Q: The target is a phasin protein from Acetobacteraceae. Which part of its surface does this antibody Fv cover?

Target: MTHDFTPVPAGELVERLPASLQAAALNLHSQFRTFFLTVKDYRAAGQHGIARANARQADARMRDLETMVMTTFRADGPEIEALNWARRNEGKVRS

Starting binder: VH: EVQLVQSGAEVKKPGESLKISCKGSGYTFTDYYIGWVRQMPGKGLEWMGIIKPELGLTWYSPSFQGQVTISADKSITTAYLQWSSLKASDTAMYYCARYGDYGDDEPTLLWGQGTLVTVSS VL: DIVMTQTPLSSPVTLGQPASISCRSSWSLEGYDGLPRLSWLQQRPGQPPRLLIYEADERYSGVPDRFSGSGAGTDFTLKISRVEAEDVGVYYCMQDLGTTITFGGGTKVEIK

Co-folded model of the target and the binder:
């Protein structure tokens, strides 16, 4: 069963970034999804070392995206609120 | 060899400005964050803020926002920590740290040797 | 910010005996990959900190196997199976789940 799971802030948050950052943010998000989605396949195949390496690559892209959000928006704004919710919940699959 | 080399110790008076440096070598400077950490005499570690040189993004921990400026010069692979007006309470050891696992097989947290800043009248 | 609470504050240990250091976070440190974003640092007297353990239980290259980490979620432990003289120093837990990195208050390990 394939799930369209994305632990990153919704594409809506990317669209709220300044235009000068949106292309970089979309590229980072695309790279995150590529690495993250392959982790499940490598784990299922028992290739835990490769899975871990890909997970680190995914985490790095997510960290860059989170840094963009944190440096762009007000500390008490809805974008930071959404990011904080995602940080607390995105690593937990809710089915 | 991957290294972070910091500028030398400083003895300053309150009200003076200061800019200390952290030069990275042996790796692609723009692929990683550089963070600054304060350690007051006899105290623990405090994360001050970060810079991602590739993206030009700088973020400060709340207690340090407005207290210091973090910057970088990609052309010489160097990050900086700067005060416009030092206080006696700024007396501390300051470390730079390279962090993030962007492109690495093994996460790293590489530390500079530290820069002791002493501010006294 | 994620608060990191570290115990004990001081751990005097007889040479060759084990030491155990606890770290509790105010929020789960599980990353997107299911692995904890929790590291242990050692700071020997007069030296910068150095990385010992990452992802709660992985030894960094060159770290002796007498150091081991364990834990998940919000509760983590560093163990030194047989304390040696060179292990004297302060140990910190650190979380890097987000861009706001925080440290535990430190545990001083010393030979009694």
């Amino acid at each position: 069963m394939t799930h369209d799971f994305t632990p990153v802030p919704a594409g809506e948050l990317v669209e709220r970034l300044p235009a000068s950052l949106q292309a970089a943010a979309l590229n980072l998000h695309s790279q995150f999804r590529t690495f993250f989605l392959t982790v499940k396949d490598y784990r299922a195949a028992g290739q835990h070392g490769i899975a871990r390496a890909n997970a680190r690559q995914a985490d790095a892209r997510m960290r860059d995206l989170e840094t963009m959000v944190m440096t762009t928006f007000r500390a008490d704004g809805p974008e930071i609120e959404a990011l904080n919710w995602a940080r607390r919940n995105e690593g937990k699959v809710r089915s | 060899e991957v290294q972070l080399v910091q500028s030398g110790a400083e003895v300053k008076k309150p009200g003076e400005s200061l800019k200390i440096s952290c030069k990275g070598s042996g790796y692609t400077f723009t692929d990683y964050y550089i963070g600054w950490v304060r350690q007051m005499p006899g105290k623990g570690l405090e994360w001050m803020g970060i810079i991602k040189p590739e993206l030009g993004l700088t973020w400060y921990s709340p207690s340090f926002q407005g207290q210091v400026t973090i910057s970088a010069d990609k052309s010489i692979t160097t990050a900086y920590l700067q005060w416009s007006s030092l206080k006696a309470s700024d007396t501390a050891m300051y470390y730079c740290a390279r962090y993030g696992d962007y492109g690495d097989d093994e996460p790293t947290l590489l530390w500079g040797q530290g820069t002791l800043v002493t501010v006294s009248s | 910010d994620i608060v990191m609470t570290q115990t004990p504050l001081s751990s005097p240990v007889t040479l060759g005996q084990p030491a155990s250091i606890s770290c509790r976070s105010s929020w789960s440190l599980e990353g997107y990959d299911g692995l904890p974003r929790l590291s242990w640092l050692q700071q020997r007297p007069g030296q910068p900190p150095r990385l010992l353990i990452y992802e709660a239980d992985e030894r960094y290259s060159g770290v002796p196997d007498r150091f081991s980490g364990s834990g998940a979620g919000t509760d983590f432990t560093l163990k030194i199976s047989r304390v040696e003289a060179e292990d004297v120093g302060v140990y910190y837990c650190m979380q890097d789940l987000g861009t706001t990195i925080t440290f535990g208050g430190g545990t001083k390990v010393e030979i009694k």

A: A mostly helical face, where arginines and acidic residues lie beside hydrophobic patches. The structures are computed rather than measured, so every effect on binding is a prediction. H: and L: mark the binder's heavy and light chains, each numbered sequentially, and unprefixed residues belong to the target. Each round starts from the parent sequence, the best design so far.

Q: The opening round changes L:Tyr54, which grazes Arg56, to His, and L:Thr99, which rests on Thr67, to Phe. Would you expect that to help the binder engage the target?

A: No, predicted engagement seems unaffected, so the parent sequence stays. L:Phe99 reaches Met70, Leu83 and Arg87, while heavy-chain contacts are both gained and lost, perhaps cancelling out.

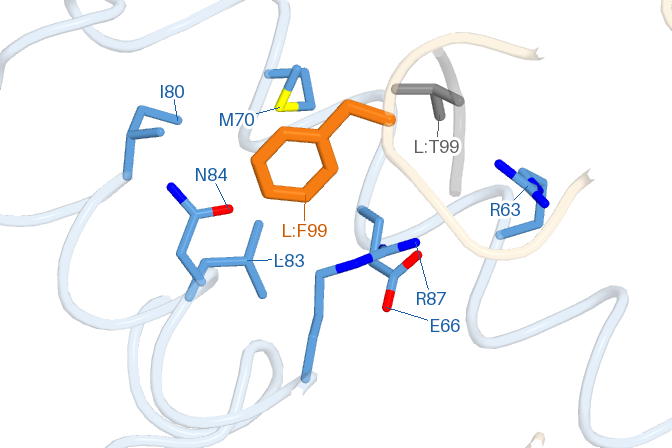
L:Thr99 to Phe, with the old side chain gray, the new one orange, and target residues including Met70, Leu83 and Arg87 blue. The close-ups each come from a single predicted structure, whose polar contacts are dashed; the text follows the consensus of the predictions, so the two can differ.

Q: H:Tyr33 hydrogen-bonds to Asp64, Thr67 and the Arg63 backbone, and L:Arg37 forms a salt bridge with Asp59. Tighter or looser binding after H:Tyr33 to Phe and L:Arg37 to Lys?

A: Looser, by prediction, and neither is kept. No reliable bound structure emerges. Losing the tyrosine hydroxyl is a plausible cause, though the shorter lysine may also contribute.

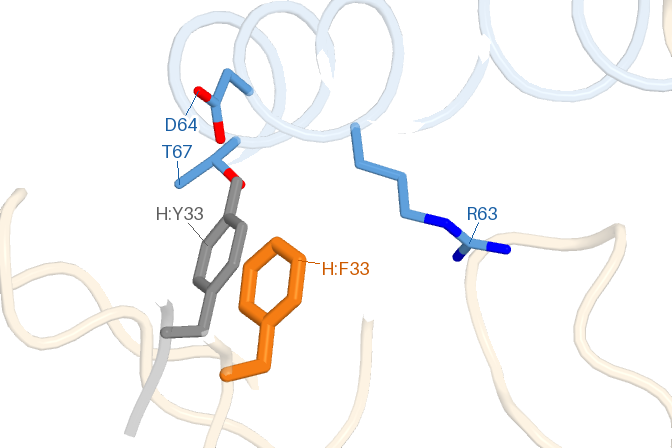
H:Tyr33 to Phe, with Arg63, Asp64 and Thr67.

Q: L:Tyr32, in CDR-L1, lies against Pro7 and Met62 and hydrogen-bonds to Glu66. What verdict would you give L:Tyr32 to Phe?

A: Neutral; modelled binding is flat, and tyrosine stays. The ring shifts toward the target's Phe32, Phe36, Ala58, Asp59 and Glu90, where hydrophobic packing may repay the lost hydrogen bond.

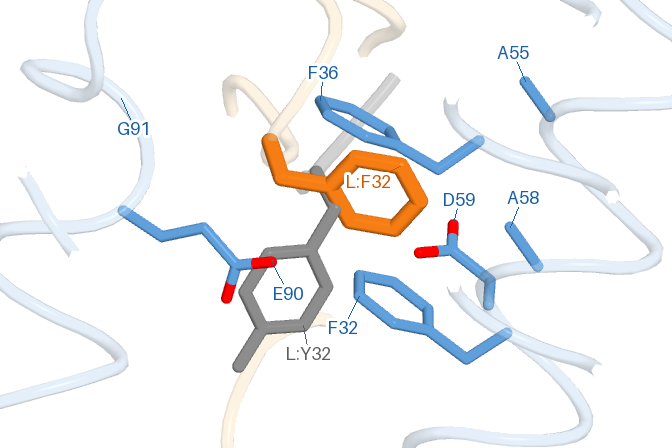
L:Tyr32 to Phe, near the target's Phe32, Phe36 and Ala58.

Q: H:Tyr33 sits against Arg63, Asp64 and Thr67, and L:Thr99 also meets Thr67. What happens to affinity with H:Tyr33 to Arg and L:Thr99 to Ser?

A: Predicted affinity falls, and the pair is dropped. The binder cannot be placed with confidence. Arginine would remove the ring and put positive charge beside Arg63, a likely penalty, although the serine's share is unknown.

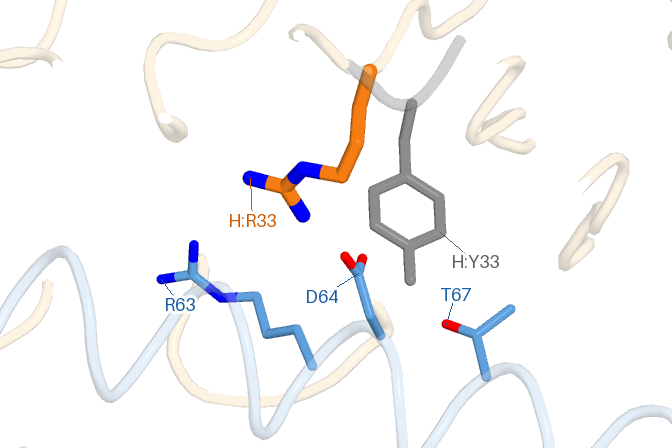
H:Tyr33 to Arg, with Arg63, Asp64 and Thr67.

Q: L:Gly31 has no lasting contact, while L:Tyr32 touches Pro7, Met62 and Glu66. Weaker or stronger: the binder with L:Gly31 to Ser and L:Tyr32 to Ile?

A: Stronger, as modelled, and this becomes the parent sequence. L:Ser31 hydrogen-bonds to Asp59, and L:Ile32 settles against Phe32, Phe36, Ala55, Ala58 and Asp59. Next door, L:Asp33 gains a salt bridge with Arg43. Since phenylalanine reaches much the same patch without benefit, the serine may matter, but neither substitution is isolated.

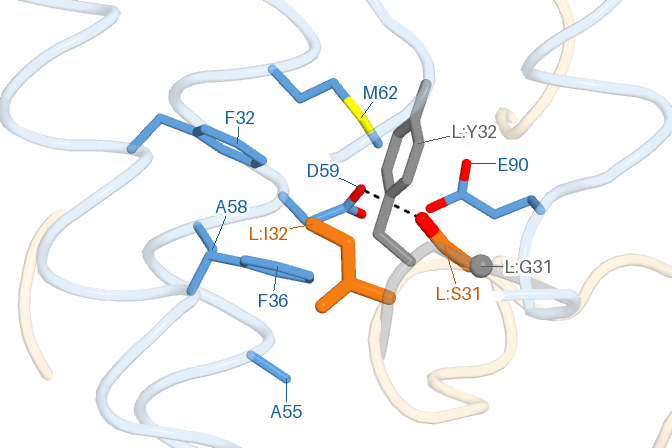
L:Gly31 to Ser and L:Tyr32 to Ile, with the target's Phe32, Phe36 and Asp59.

Q: H:Thr58 only brushes Thr71, as H:Tyr102 does Gln57. How does the variant with H:Thr58 to Asn and H:Tyr102 to Trp compare with the parent sequence in affinity?

A: It matches closely in predicted affinity and is not adopted. H:Asn58 remains marginal, while H:Trp102 lies against Leu28, Arg61 and Asp64. L:Leu35 loses touch with Arg56, which might offset the added packing.

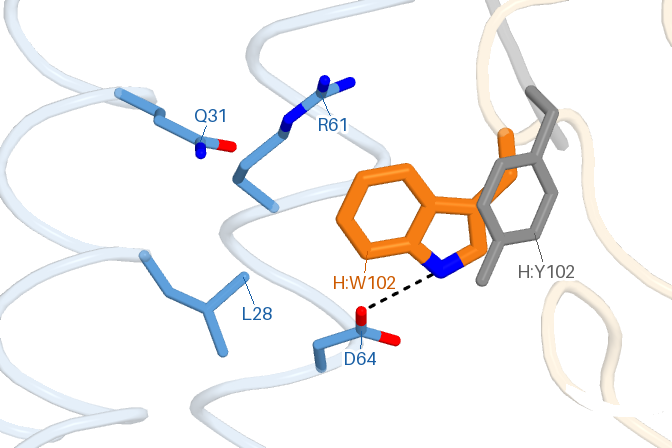
H:Tyr102 to Trp, with Leu28, Gln31, Arg61 and Asp64.

Q: L:Ser31 bonds to Asp59, and L:Ile32 covers the patch around Phe36. Would you expect L:Ser31 to Arg and L:Ile32 to Glu to help engagement?

A: No, they are predicted to hinder it, so the parent sequence stands. L:Arg31 pairs with Glu66 but approaches the like-charged Arg87, and L:Glu32 turns to pair with Arg94. These salt bridges apparently fail to replace the Asp59 bond and the hydrophobic packing.

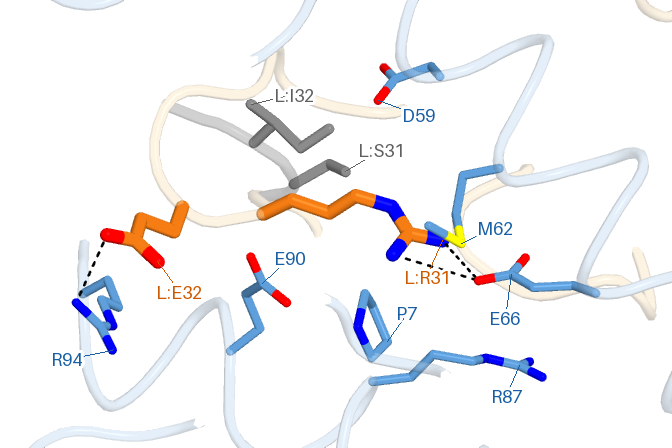
L:Ser31 to Arg and L:Ile32 to Glu, with the old binder laid onto the new pose near Glu66, Arg87 and Arg94.

Q: L:Glu30 skims Glu90, and L:Glu55, in CDR-L2, forms salt bridges with Arg52 and Arg56. Tighter or looser after L:Glu30 to Thr and L:Glu55 to Trp?

A: Far looser in the prediction, and both are discarded. There is no dependable structure to inspect. Replacing an acid between arginines with a bulky neutral ring is the likelier cause, since L:Glu30 makes so little contact.

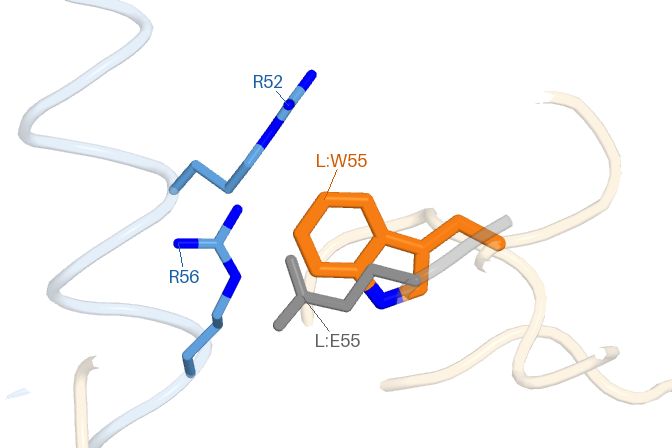
L:Glu55 to Trp, with Arg52 and Arg56.

Q: In CDR-H3, H:Tyr99 lightly touches Arg63, and H:Tyr102 grazes Gln57. What is your verdict on H:Tyr99 to Val with H:Tyr102 to Ile?

A: Neutral; computed binding is level, and the tyrosines remain. Valine makes no steady contact, and isoleucine still just reaches Gln57. The light chain gains bonds to Arg63 and Thr67 but gives up some contact with Arg52. Neither ring appears essential.

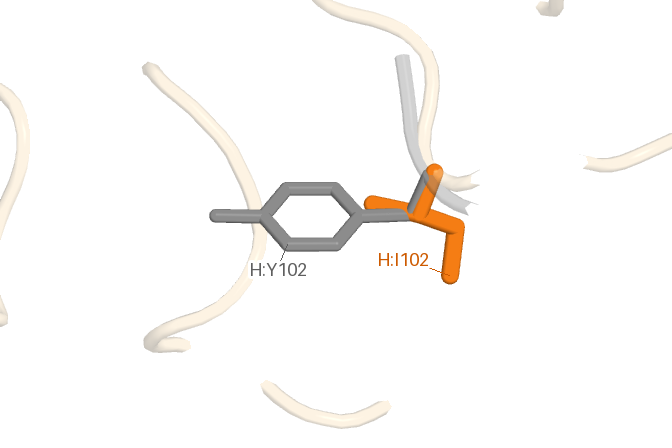
H:Tyr102 to Ile, with no target residue close enough to be drawn.

Q: H:Trp59, in CDR-H2, leans on Met70. What happens to affinity when H:Trp59 to Arg is introduced?

A: Predicted affinity holds steady, and the parent sequence is unchanged. Arginine also lies against Met70, suggesting that its aliphatic stem can stand in for the ring.

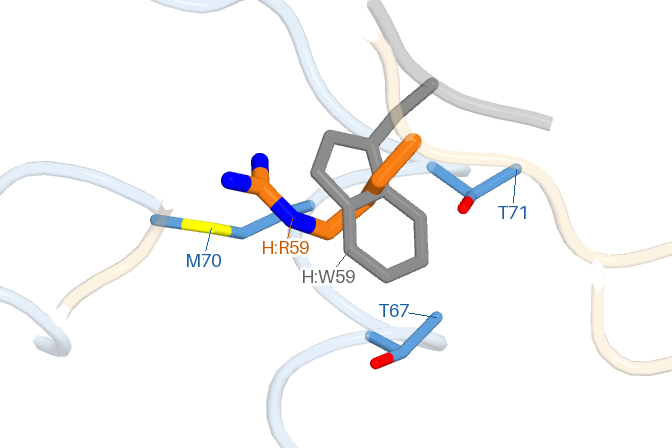
H:Trp59 to Arg, with Thr67, Met70 and Thr71.

Q: L:Trp27 rests on Arg88 and bonds to the Arg87 backbone, while L:Asp33 touches Val39 and pairs with Arg43. Weaker or stronger with L:Trp27 to Gln and L:Asp33 to Tyr?

A: Neither, as modelled, so they are set aside. L:Gln27 has no stable contact. L:Tyr33 enters the patch around Phe32, Phe36 and Ala55, but L:Ile32 loses part of it, so one residue may simply be taking over from another.

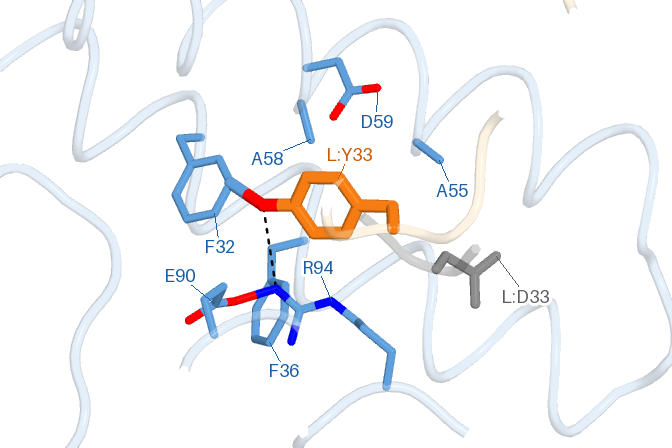
L:Asp33 to Tyr, near the target's Phe32, Phe36 and Ala55.

Q: H:Lys52, in CDR-H2, forms a salt bridge with Asp64. I would like to know how H:Lys52 to His compares with the parent sequence.

A: It falls far short in predicted affinity, and lysine stays. The bound arrangement is uncertain, but histidine is shorter and mostly uncharged at neutral pH, so it probably cannot sustain the salt bridge.

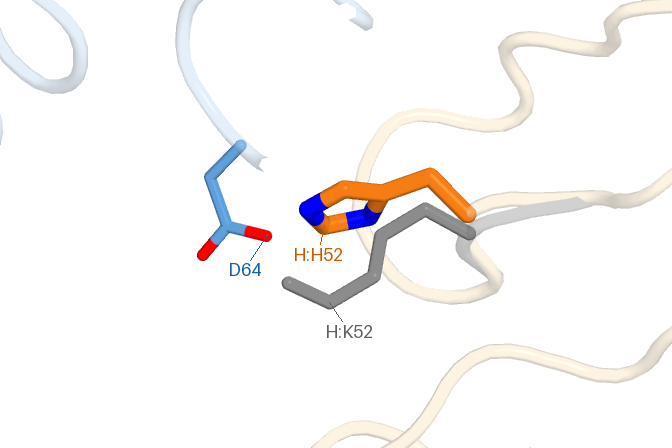
H:Lys52 to His, with the variant laid onto the earlier design's pose beside Asp64.

Q: H:Leu55 makes glancing contact with Met68, as L:Leu97 does with Arg63 and Arg87. Would you expect H:Leu55 to Val and L:Leu97 to Asn to help?

A: No, they are expected to hinder engagement severely, and both leucines are retained. No trustworthy complex emerges, and such faint contacts do not explain the loss. One or both leucines might support the shape of their loops.

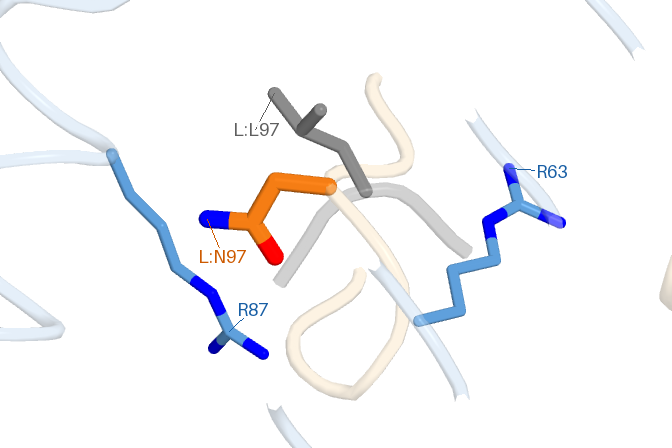
L:Leu97 to Asn, with Arg63 and Arg87.

Q: L:Asp33 still touches Val39 and pairs with Arg43. Tighter or looser after L:Asp33 to Ala alone?

A: Tighter, by prediction, and alanine joins the parent sequence. Its backbone hydrogen-bonds to Arg43, and both it and L:Leu35 nestle against Ala55, while L:Ile32 shifts toward Pro7. A small neutral residue may fit this partly hydrophobic spot better than a carboxylate, which is costly to strip of water even when it forms a salt bridge.

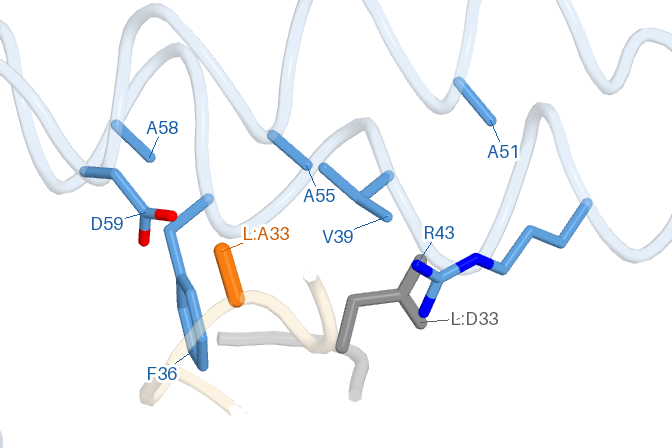
L:Asp33 to Ala, near Val39, Arg43 and Ala55.

Q: H:Trp59 meets Met70, and L:Ile32 now touches Pro7, Phe32, Phe36 and Glu90. What verdict would you give H:Trp59 to Val with L:Ile32 to Tyr?

A: Favourable; predicted binding goes up, and both are carried forward. H:Val59 keeps the Met70 contact, and L:Tyr32, the starting residue again, lies against Val8, Met62, Ala86 and Glu90. H:Tyr33 also regains its bond to the Arg63 backbone. Tyrosine may suit the loop now that serine and alanine flank it, or the compact valine may ease the fit; their effects cannot be separated.

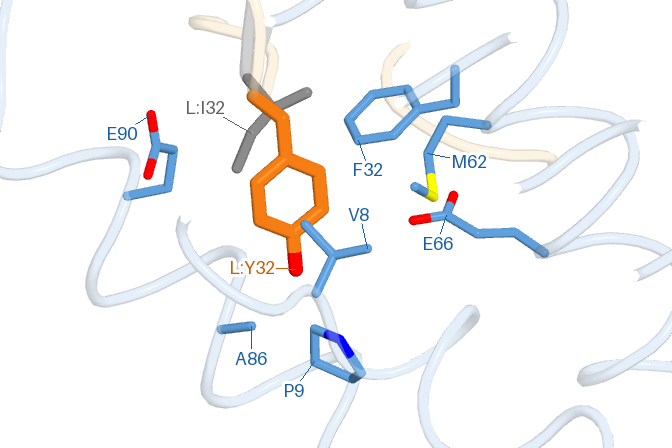
L:Ile32 to Tyr, near Val8, Met62, Ala86 and Glu90.

Q: H:Asp101 lies against Arg56 and has a backbone hydrogen bond to Gln57, while L:Ser28 touches Gly91. What happens to affinity with H:Asp101 to Lys and L:Ser28 to Gln?

A: Computed affinity holds steady, and neither is kept. L:Gln28 bonds to the Arg87 backbone, while H:Lys101 merely brushes Ala60. Gain and loss may balance, or both positions may matter little.

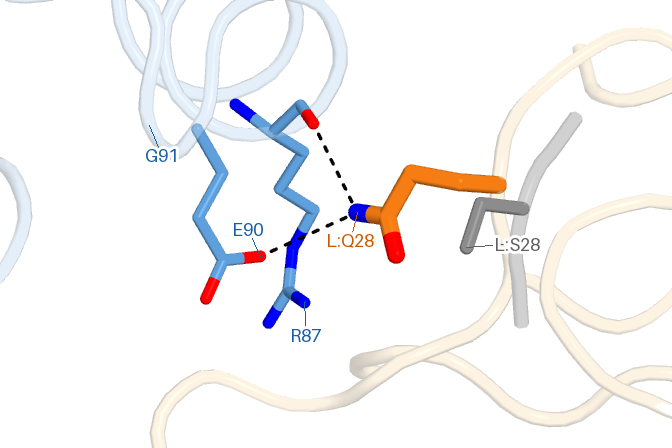
L:Ser28 to Gln, with Arg87, Glu90 and Gly91.

Q: H:Lys52 pairs with Asp64, and H:Tyr99 now lies against Arg63 and hydrogen-bonds to it. Weaker or stronger with H:Lys52 to Arg and H:Tyr99 to Thr?

A: Neither, in the prediction, so the parent sequence stands. H:Arg52 preserves the salt bridge, and H:Thr99 loses touch with the target. Set beside the histidine result, this suggests that Asp64 needs a long, positively charged partner.

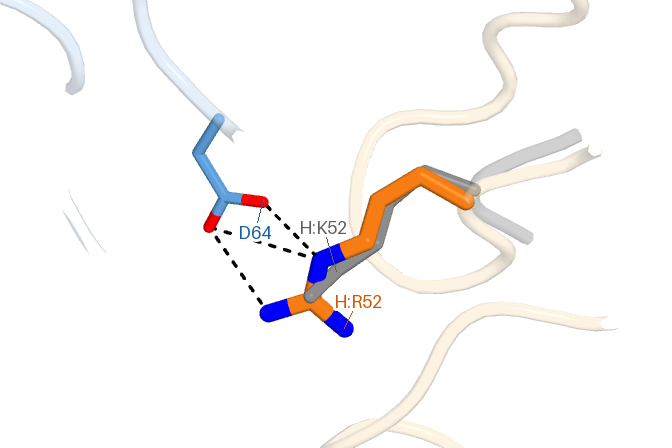
H:Lys52 to Arg, with Asp64.

Q: H:Asp104 just reaches Gln57, and L:Gly34 grazes Arg43. How does the variant with H:Asp104 to Ala and L:Gly34 to Tyr compare with the parent sequence?

A: Its modelled affinity is a close match, and it is not adopted. H:Ala104 stays peripheral, while L:Tyr34 spreads over Phe36, Val39, Arg43 and Arg94. L:Ala33 loses its backbone bond to Arg43, possibly cancelling the benefit.

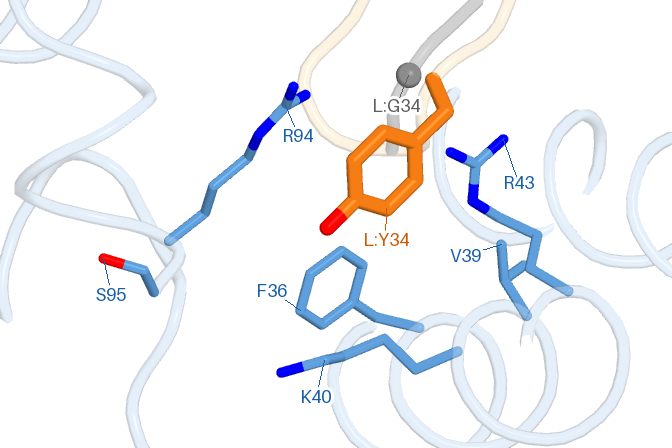
L:Gly34 to Tyr, near Phe36, Val39, Arg43 and Arg94.

Q: Which design comes out best overall?

A: The one differing from the start by L:Gly31 to Ser, L:Asp33 to Ala and H:Trp59 to Val. It is predicted to bind far better than the starting binder, with moderate confidence in its modelled interface.

Its sequence: VH: EVQLVQSGAEVKKPGESLKISCKGSGYTFTDYYIGWVRQMPGKGLEWMGIIKPELGLTVYSPSFQGQVTISADKSITTAYLQWSSLKASDTAMYYCARYGDYGDDEPTLLWGQGTLVTVSS VL: DIVMTQTPLSSPVTLGQPASISCRSSWSLESYAGLPRLSWLQQRPGQPPRLLIYEADERYSGVPDRFSGSGAGTDFTLKISRVEAEDVGVYYCMQDLGTTITFGGGTKVEIK

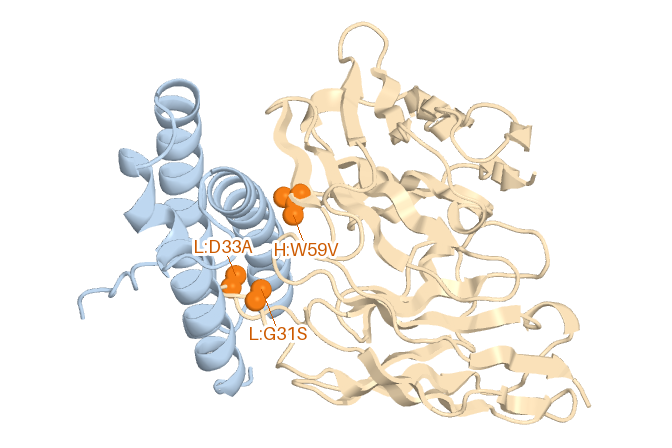
The whole final complex, with the target pale blue, the binder pale orange, and side chains that differ from the start as orange spheres.

Q: What does this target want from a binder?

A: The predictions favor matched charges along its helices: lysine or arginine at H:52 for Asp64, and probably an acid at L:55 for Arg52 and Arg56. They also favor retaining H:Tyr33 against Arg63, Asp64 and Thr67, and L:Arg37 beside Asp59, although that evidence comes from paired substitutions.

In CDR-L1, the preferred combination is serine at L:31 to bond with Asp59, an uncharged packing residue such as tyrosine at L:32, and a small alanine at L:33 against Ala55. H:59 reaches Met70 with quite different side chains, and valine is enough.

The predictions argue against histidine at H:52, charging L:31 and L:32 together, or replacing H:Leu55 and L:Leu97 together just because they look idle. Larger aromatics at H:102, L:34 and L:99 add contact without an evident gain in predicted binding.